# Shaping a Nanobody Against a Mycobacterial Oxidoreductase

How does a protein grip a surface made of a β-strand and loops that mix charged and hydrophobic residues? Every polar group it buries gives up water and needs a new partner, and every side chain needs room. That is the problem at this site on an oxidoreductase from Mycobacteriaceae.

Target sequence: MLDEFDLARLGELPQIEITTPQSHGSPVQRGPSVRTVLDAAGAADIRSVRIEGSDPAQTLTAAELTDRVVLSFTKRDTVKLAAADLDRDRWVRDVQTVVVNP

Starting nanobody: QVQLQESGGGLVQAGGSLRLSCAASGGDISRYTMGWFRQAPGKEREFVAASSGRGLILYYADSVRGRFTISRDNAKNTVYLEMNSLKPEDTAVYYCAAPPYGGGISSRPSDYAFWGQGTQVTVSS

Predicted structure:
Amino acid sequence: MLDEFDLARLGELPQIEITTPQSHGSPVQRGPSVRTVLDAAGAADIRSVRIEGSDPAQTLTAAELTDRVVLSFTKRDTVKLAAADLDRDRWVRDVQTVVVNP
Amino acid sequence: QVQLQESGGGLVQAGGSLRLSCAASGGDISRYTMGWFRQAPGKEREFVAASSGRGLILYYADSVRGRFTISRDNAKNTVYLEMNSLKPEDTAVYYCAAPPYGGGISSRPSDYAFWGQGTQVTVSS
């Protein structure tokens, strides 16, 4: 589970909202896109990104990392990987780590 | 002021492994982004790896992906770089670095304020 310091930093980045009809709860996901997080970190030469959390880790190619792949804030003070263009079994709850170029 | 001291460098044959350590004093690294850079003779300092303060983001240069691992031991106030499958091209002085307090992860040396003295890694063919 991310601590309060990491959540605060994510909350300071530009936020987007997306609609995801495949979600069981709210169909709206809100948070920074993964690309926004990586741009803020100054990441370059991104070949792939592994997202790790409470679900099985998901590796997204650079092509799969569109501007609408988000770390969505939840009511439980966690973030989850979500996107309308990702099947729900590729979502990752309670994201702990983003590994660039694993 | 945070002070950083690298150790663990040395001579190793290609295909070998080394683990570098960066001991910090004067500040608690659990609240700092920490990075590793390297500089080969006649080249500019280049990014190797970085870890955000609580470990949310681990970021590796493409040249080291799959071979190097950054990690921390906050109880020892120390950050590590585990280097596997070493190549002659990895020969360089390796530096540990941190941005000013509150600074985020970055691949740019100019974003880092605190630097260690460096440790030499030499990989023979």

All structures and binding effects here come from computation, not experiment. Each step modifies the incumbent, the best design so far. Target residues are always marked as such; the rest belong to the nanobody, numbered sequentially rather than by an antibody scheme.

## CDR2 and CDR3 at the target's strand and loops

Problem 1. Leu56 in CDR2 rests against target Leu2, Asp6 and Leu10 and pairs backbones with target Val98. Tyr101 in CDR3 has no steady partner. Will L56S/Y101R let the binder engage the target more strongly?

Solution. Yes, more strongly by prediction, and this becomes the incumbent. The pose shifts, and Ser56 keeps the pairing while hydrogen-bonding to the backbone of target Asp3. Arg101 makes no lasting contact. A small polar residue may suit this acidic stretch, but neither replacement is tested alone.

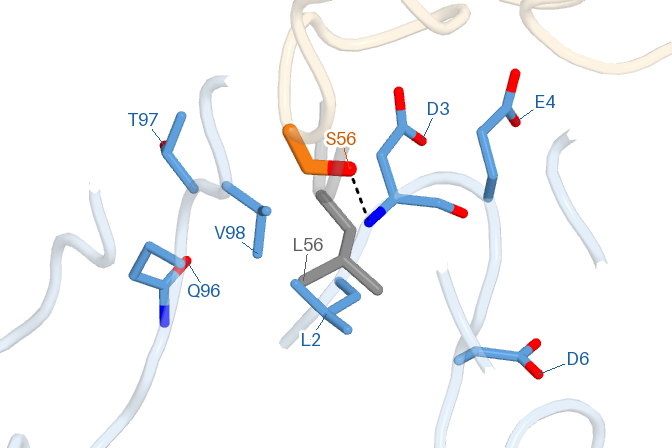
L56S near target Leu2, Asp3 and Val98, with the old side chain gray, the new one orange and target residues blue. Here and below, any dashes link polar atoms that lie close in one sampled model; the discussion ignores those that don't recur across predictions.

Problem 2. Gly104 grazes target Ala41, with which Ile105 shares a backbone hydrogen bond. Is G104S/I105H tolerated without loss of affinity?

Solution. No, predicted affinity is lost. Both new residues only brush the target, and Ser56 and Tyr59 lose hydrogen bonds, suggesting that a disturbance in CDR3 spreads to CDR2.

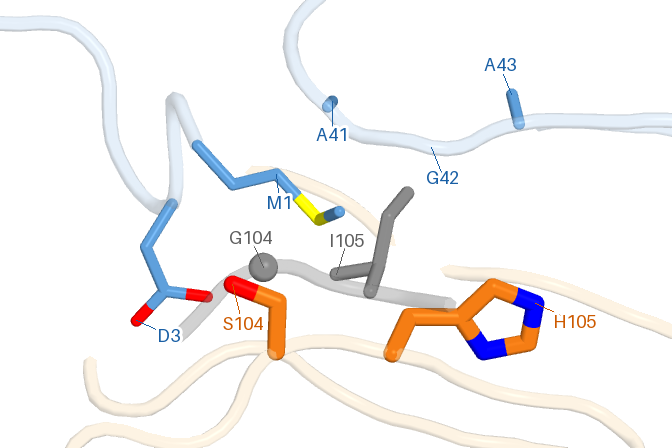
G104S/I105H near target Met1, Asp3, Ala41 and Gly42.

Problem 3. Ser52 lightly touches target Asp3 and Glu4, while Gly103 has no steady contact. So if I introduce S52K/G103F, does binding go down?

Solution. Yes, computed binding drops sharply. Lys52 meets target Ala41 and forms a salt bridge with target Glu4, Phe103 finds no partner, and Ser56 loses its bond to target Asp3. An attractive charge pair apparently cannot offset the other changes.

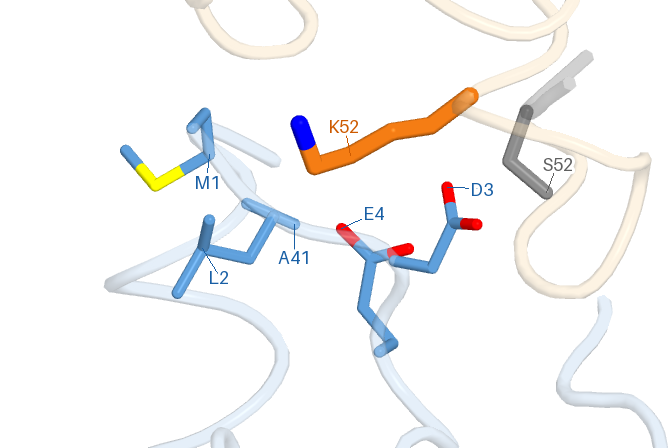
S52K near target Asp3, Glu4 and Ala41.

Problem 4. The Gly53 backbone bonds to target Asp3 and Glu4, Gly55 skims target Thr97, and Ser56 bonds to target Asp3 and Val98. Will G53D/G55P/S56Y make the binder engage more strongly?

Solution. No, far less strongly in the prediction, which yields no reliable pose. Replacing the glycines may strain the turn, and aspartate may repel the target's acids.

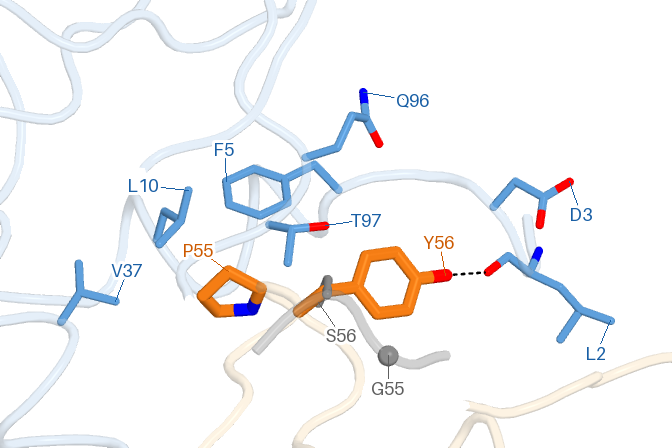
G55P/S56Y near target Asp3, Phe5 and Thr97.

Problem 5. Tyr59 lies against target Ala43, Ala44 and Val100, hydrogen-bonding to the target's Ala44 backbone. Ser52 borders target Asp3 and Glu4, and Ile105 bonds to target Ala41. Is S52Q/Y59F/I105P tolerated without loss of affinity?

Solution. No, much of the expected affinity is lost, and the binder cannot be placed with confidence. Phenylalanine lacks the hydroxyl and proline the backbone NH, so missing hydrogen bonds are plausible causes.

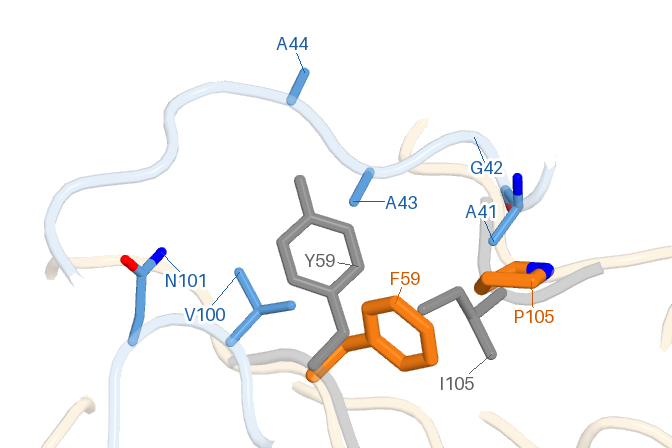
Y59F/I105P, laid onto the earlier pose, near target Ala41, Ala44 and Val100.

## The periphery of the interface

Problem 6. Arg31 in CDR1 and Pro99 and Ser110 in CDR3 have no steady contact with the target. If I introduce R31S/P99A/S110E, does binding go down?

Solution. No, predicted binding goes up greatly, and all three replacements join the incumbent. None makes steady contact, yet the interface adjusts: Ser56 trades the backbone of target Asp3 for that of target Phe5, Ile57 meets target Leu2, and Tyr60 meets target Pro102. The effect may run through loop shape, though the contacts do not reveal how.

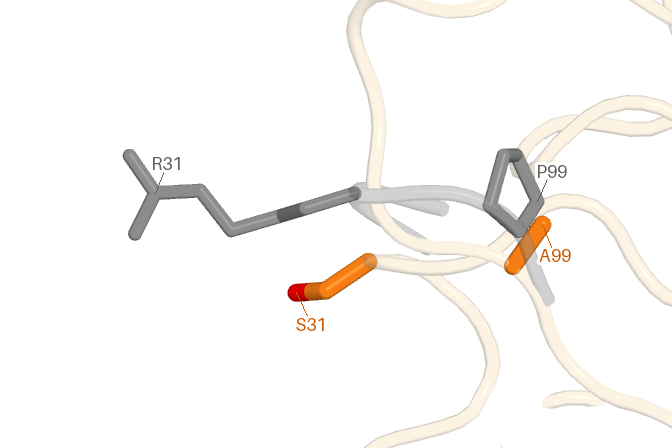
R31S/P99A, with no target residue near enough to draw.

## The strand pairing and the target's N-terminal loop

Problem 7. Ile57 nestles against target Leu2, Glu4 and Phe5. Leu58 leans on target Val99 and pairs backbones with target Val98 and Val100. Will I57G/L58F let the binder engage more strongly?

Solution. No, modelled engagement is far weaker, with no dependable pose. Glycine probably removes packing and loosens the strand, while phenylalanine may crowd it.

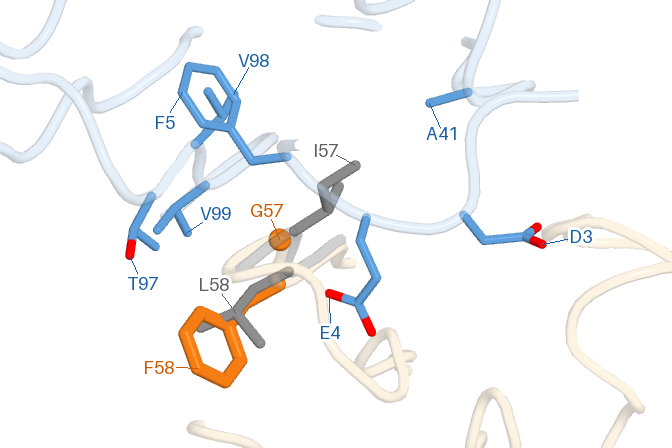
I57G/L58F, laid onto the earlier pose, near target Phe5, Val98 and Val99.

Problem 8. Ser56 now hydrogen-bonds to target Glu4, Phe5 and Val98, and Arg101 forms a salt bridge with target Glu4. Is the reversion S56L/R101Y tolerated without loss of affinity?

Solution. No, predicted affinity falls steeply. The pose shifts, Leu56 touches target Leu2 while keeping the strand pairing, and Tyr101 is unengaged. Ser52, Gly53 and Arg54 lose their hydrogen bonds to target Glu4, so Ser56 and Arg101, as a pair, seem to support a polar network around that acid.

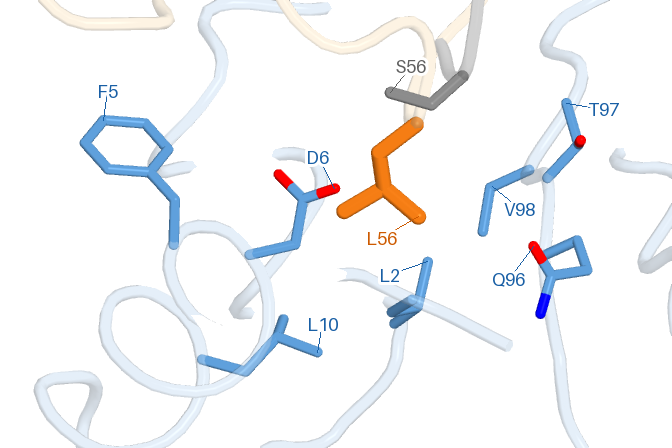
S56L near target Leu2, Phe5 and Val98.

Problem 9. Ser52 and Ser56 both bond to target Glu4, and Gly103 brushes target Met1 and Asp3. So if I introduce S52L/S56R/G103A, does binding go down?

Solution. Yes, computed binding drops a long way. Arg56 gains a salt bridge with target Asp3 and a hydrogen bond to target Gln96, but Leu52 merely grazes target Ala41, Ala103 has no partner, and Gly53 releases target Glu4. The new bonds seem a poor trade for the old network.

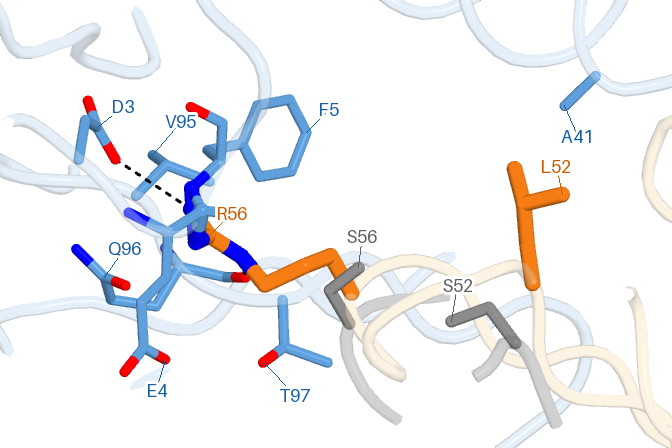
S52L/S56R near target Asp3, Glu4, Ala41 and Gln96.

Problem 10. Ser52 bonds to target Glu4, while Ile105 holds target Ala41 through both packing and a backbone bond. Will S52L/I105L let the binder engage more strongly?

Solution. No, far less strongly, as modelled. Leu52 settles on target Ala41 and Leu105 on target Gly42, while Arg54 and Ser56 lose hydrogen bonds to target Glu4. Hydrophobic contact probably cannot replace a hydroxyl beside a carboxylate, though I105L may share the blame.

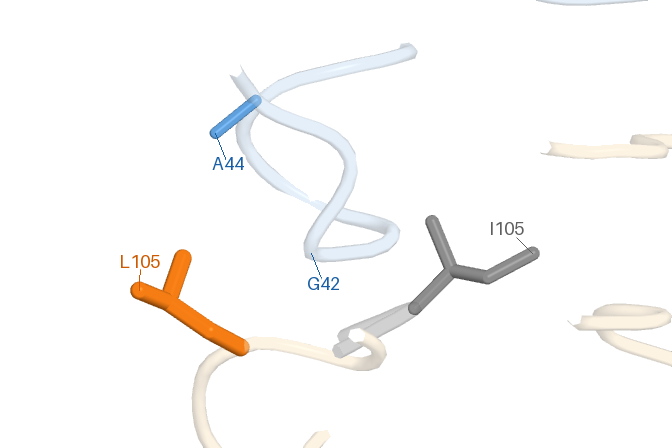
I105L near target Gly42 and Ala44, with the old binder laid onto the new pose.

Problem 11. Take again Ser52, bonded to target Glu4, and Gly103, just reaching target Met1 and Asp3. Is S52R/G103F tolerated without loss of affinity?

Solution. No, the predicted loss is large. In a shifted pose, Phe103 lodges among target Arg9, Leu10, Leu13, Val37 and Ala40, while Arg52 hardly reaches target Glu4. Gly53, Ser56 and Ile57 lose contacts, so the new packing seems to come at the expense of CDR2.

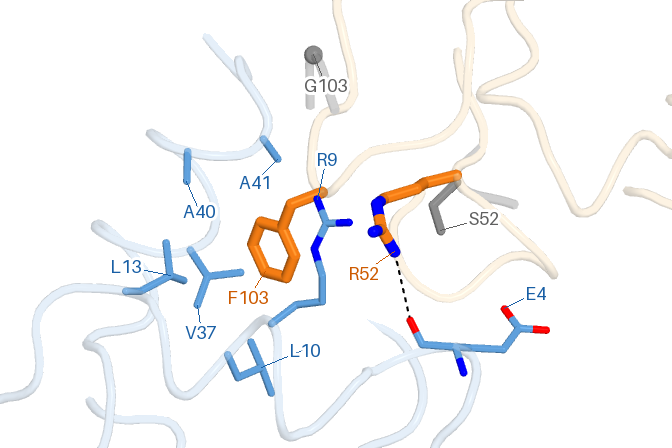
S52R/G103F near target Glu4, Leu10, Leu13 and Val37, with the old binder laid onto the new pose.

## The CDR2 turn and its CDR3 neighbours

Problem 12. The backbones of Gly53 and Gly102 bond to target Glu4 and Asp3 respectively, and Gly55 skims target Glu4 and Thr97. If I introduce G53Q/G55A/G102L, does binding go down?

Solution. Yes, it is predicted to drop. Ala55 keeps the light contacts, but Gln53 only grazes target Glu4 and Leu102 disengages. The lost bonds may need backbone shapes that glycine adopts most easily.

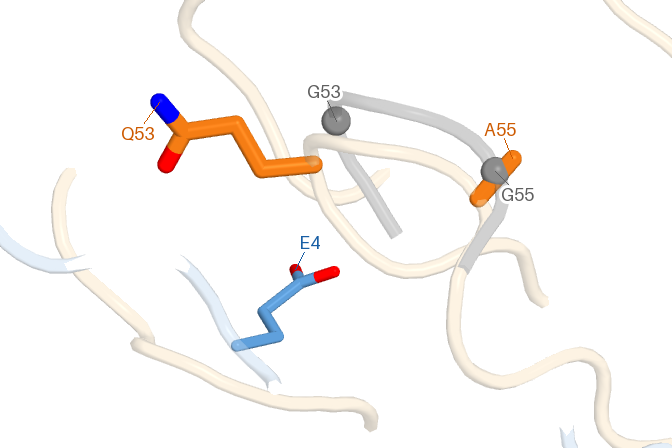
G53Q/G55A beside target Glu4.

Problem 13. Gly55 borders target Glu4 and Thr97, while Tyr59 rests on target Ala43 and Val100 and bonds to target Ala44. Will G55P/Y59R let the binder engage more strongly?

Solution. No, computed engagement is much weaker. The binder moves, bringing Pro55 against target Leu10, Val95 and Gln96, while Arg59 scarcely meets target Val100. Losing the aromatic packing, along with hydrogen bonds to target Glu4, likely outweighs these gains.

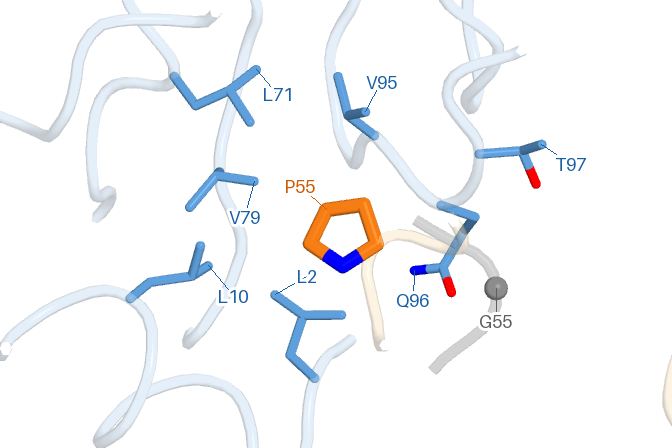
G55P near target Leu10, Val95 and Gln96, with the old binder laid onto the new pose.

Problem 14. Target Glu4 receives a light touch from Gly55, a hydrogen bond from Ser56 and a salt bridge from Arg101. Is G55Y/S56K/R101Y tolerated without loss of affinity?

Solution. No, expected affinity falls greatly. Without a trustworthy pose, we can only suspect crowding in the turn and the loss of partners for that acid.

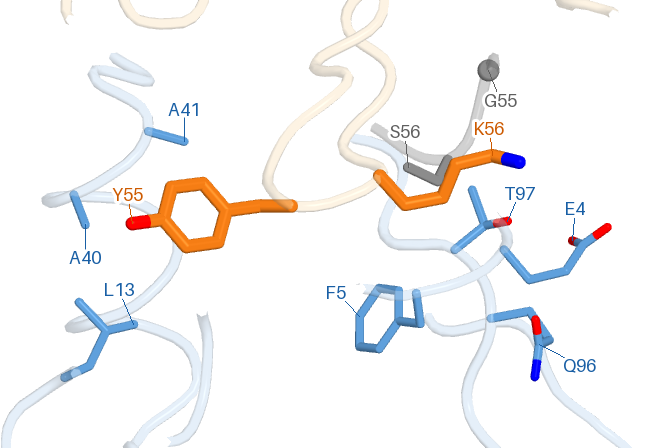
G55Y/S56K near target Glu4, Phe5 and Thr97.

Problem 15. Arg54 and Arg101 each form a salt bridge with target Glu4, and Arg54 adds a backbone hydrogen bond. So if I introduce R54P/R101K, does binding go down?

Solution. Yes, modelled binding drops heavily. Pro54 rests against target Asp3, and Lys101 finds no steady partner despite keeping the charge. Proline offers neither a charge nor an NH, and lysine may lack the reach of arginine.

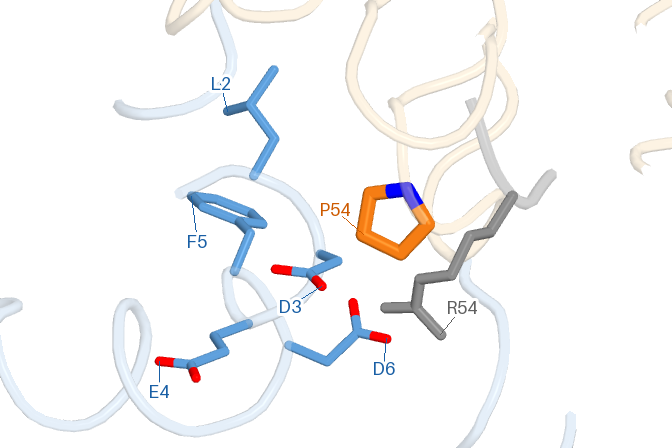
R54P near target Asp3, Glu4 and Phe5.

Problem 16. Ser52 hydrogen-bonds to target Glu4, which both Arg54 and Arg101 pair with by charge. Will S52T/R54S/R101P let the binder engage more strongly?

Solution. No, less strongly by prediction. None of the new residues holds the target, and Ile57 loses its packing. Abandoning target Glu4 is the likely cost, though the contacts do not explain why it is milder than in the previous step.

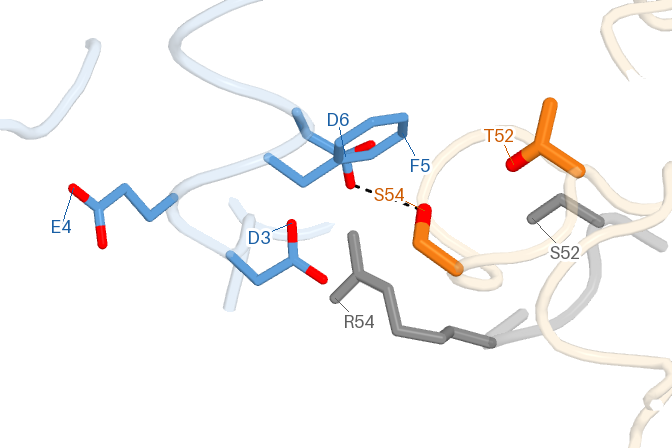
S52T/R54S near target Asp3, Glu4 and Phe5.

## The whole interface

The best design comes from step 6 and carries R31S/L56S/P99A/Y101R/S110E. It is predicted to bind far better than the start, with a confidently modelled interface.

Final sequence: QVQLQESGGGLVQAGGSLRLSCAASGGDISSYTMGWFRQAPGKEREFVAASSGRGSILYYADSVRGRFTISRDNAKNTVYLEMNSLKPEDTAVYYCAAAPRGGGISSRPEDYAFWGQGTQVTVSS

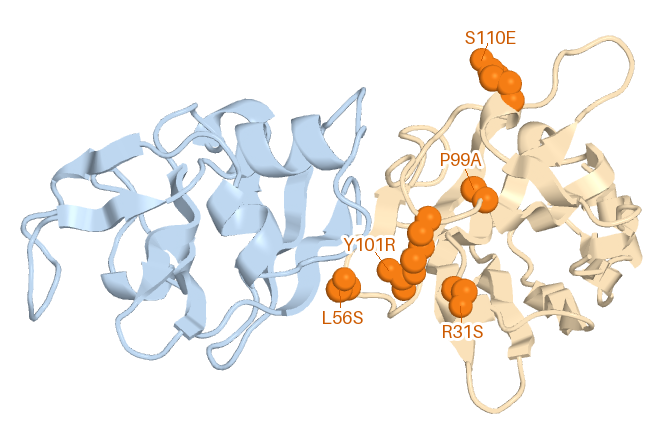
The final complex, with the target pale blue, the binder pale orange and side chains that differ from the start as orange spheres.

The predictions favor a binder that pairs its backbone at Ser56, Leu58 and Tyr60 with target Val98 and Val100. Hydrophobic side chains flank this strand: Ile57 on target Leu2 and Phe5, Ile105 on target Ala41, and Tyr59 on target Ala43, with its hydroxyl bonded to target Ala44. Asp62 adds a salt bridge with target Arg47.

They also favor surrounding target Glu4 with small hydroxyl side chains at 52 and 56, a glycine backbone at 53, and arginines at 54 and 101. Ser31, Ala99 and Glu110 help as a group, apparently indirectly.

Because every step combines replacements, preferences at single positions remain inferences. With that caution, the predictions advise against bulk at 52 or 56, against replacing the glycines of the contacting loops or putting prolines there, and against any new salt bridge or hydrophobic patch that costs the network around target Glu4.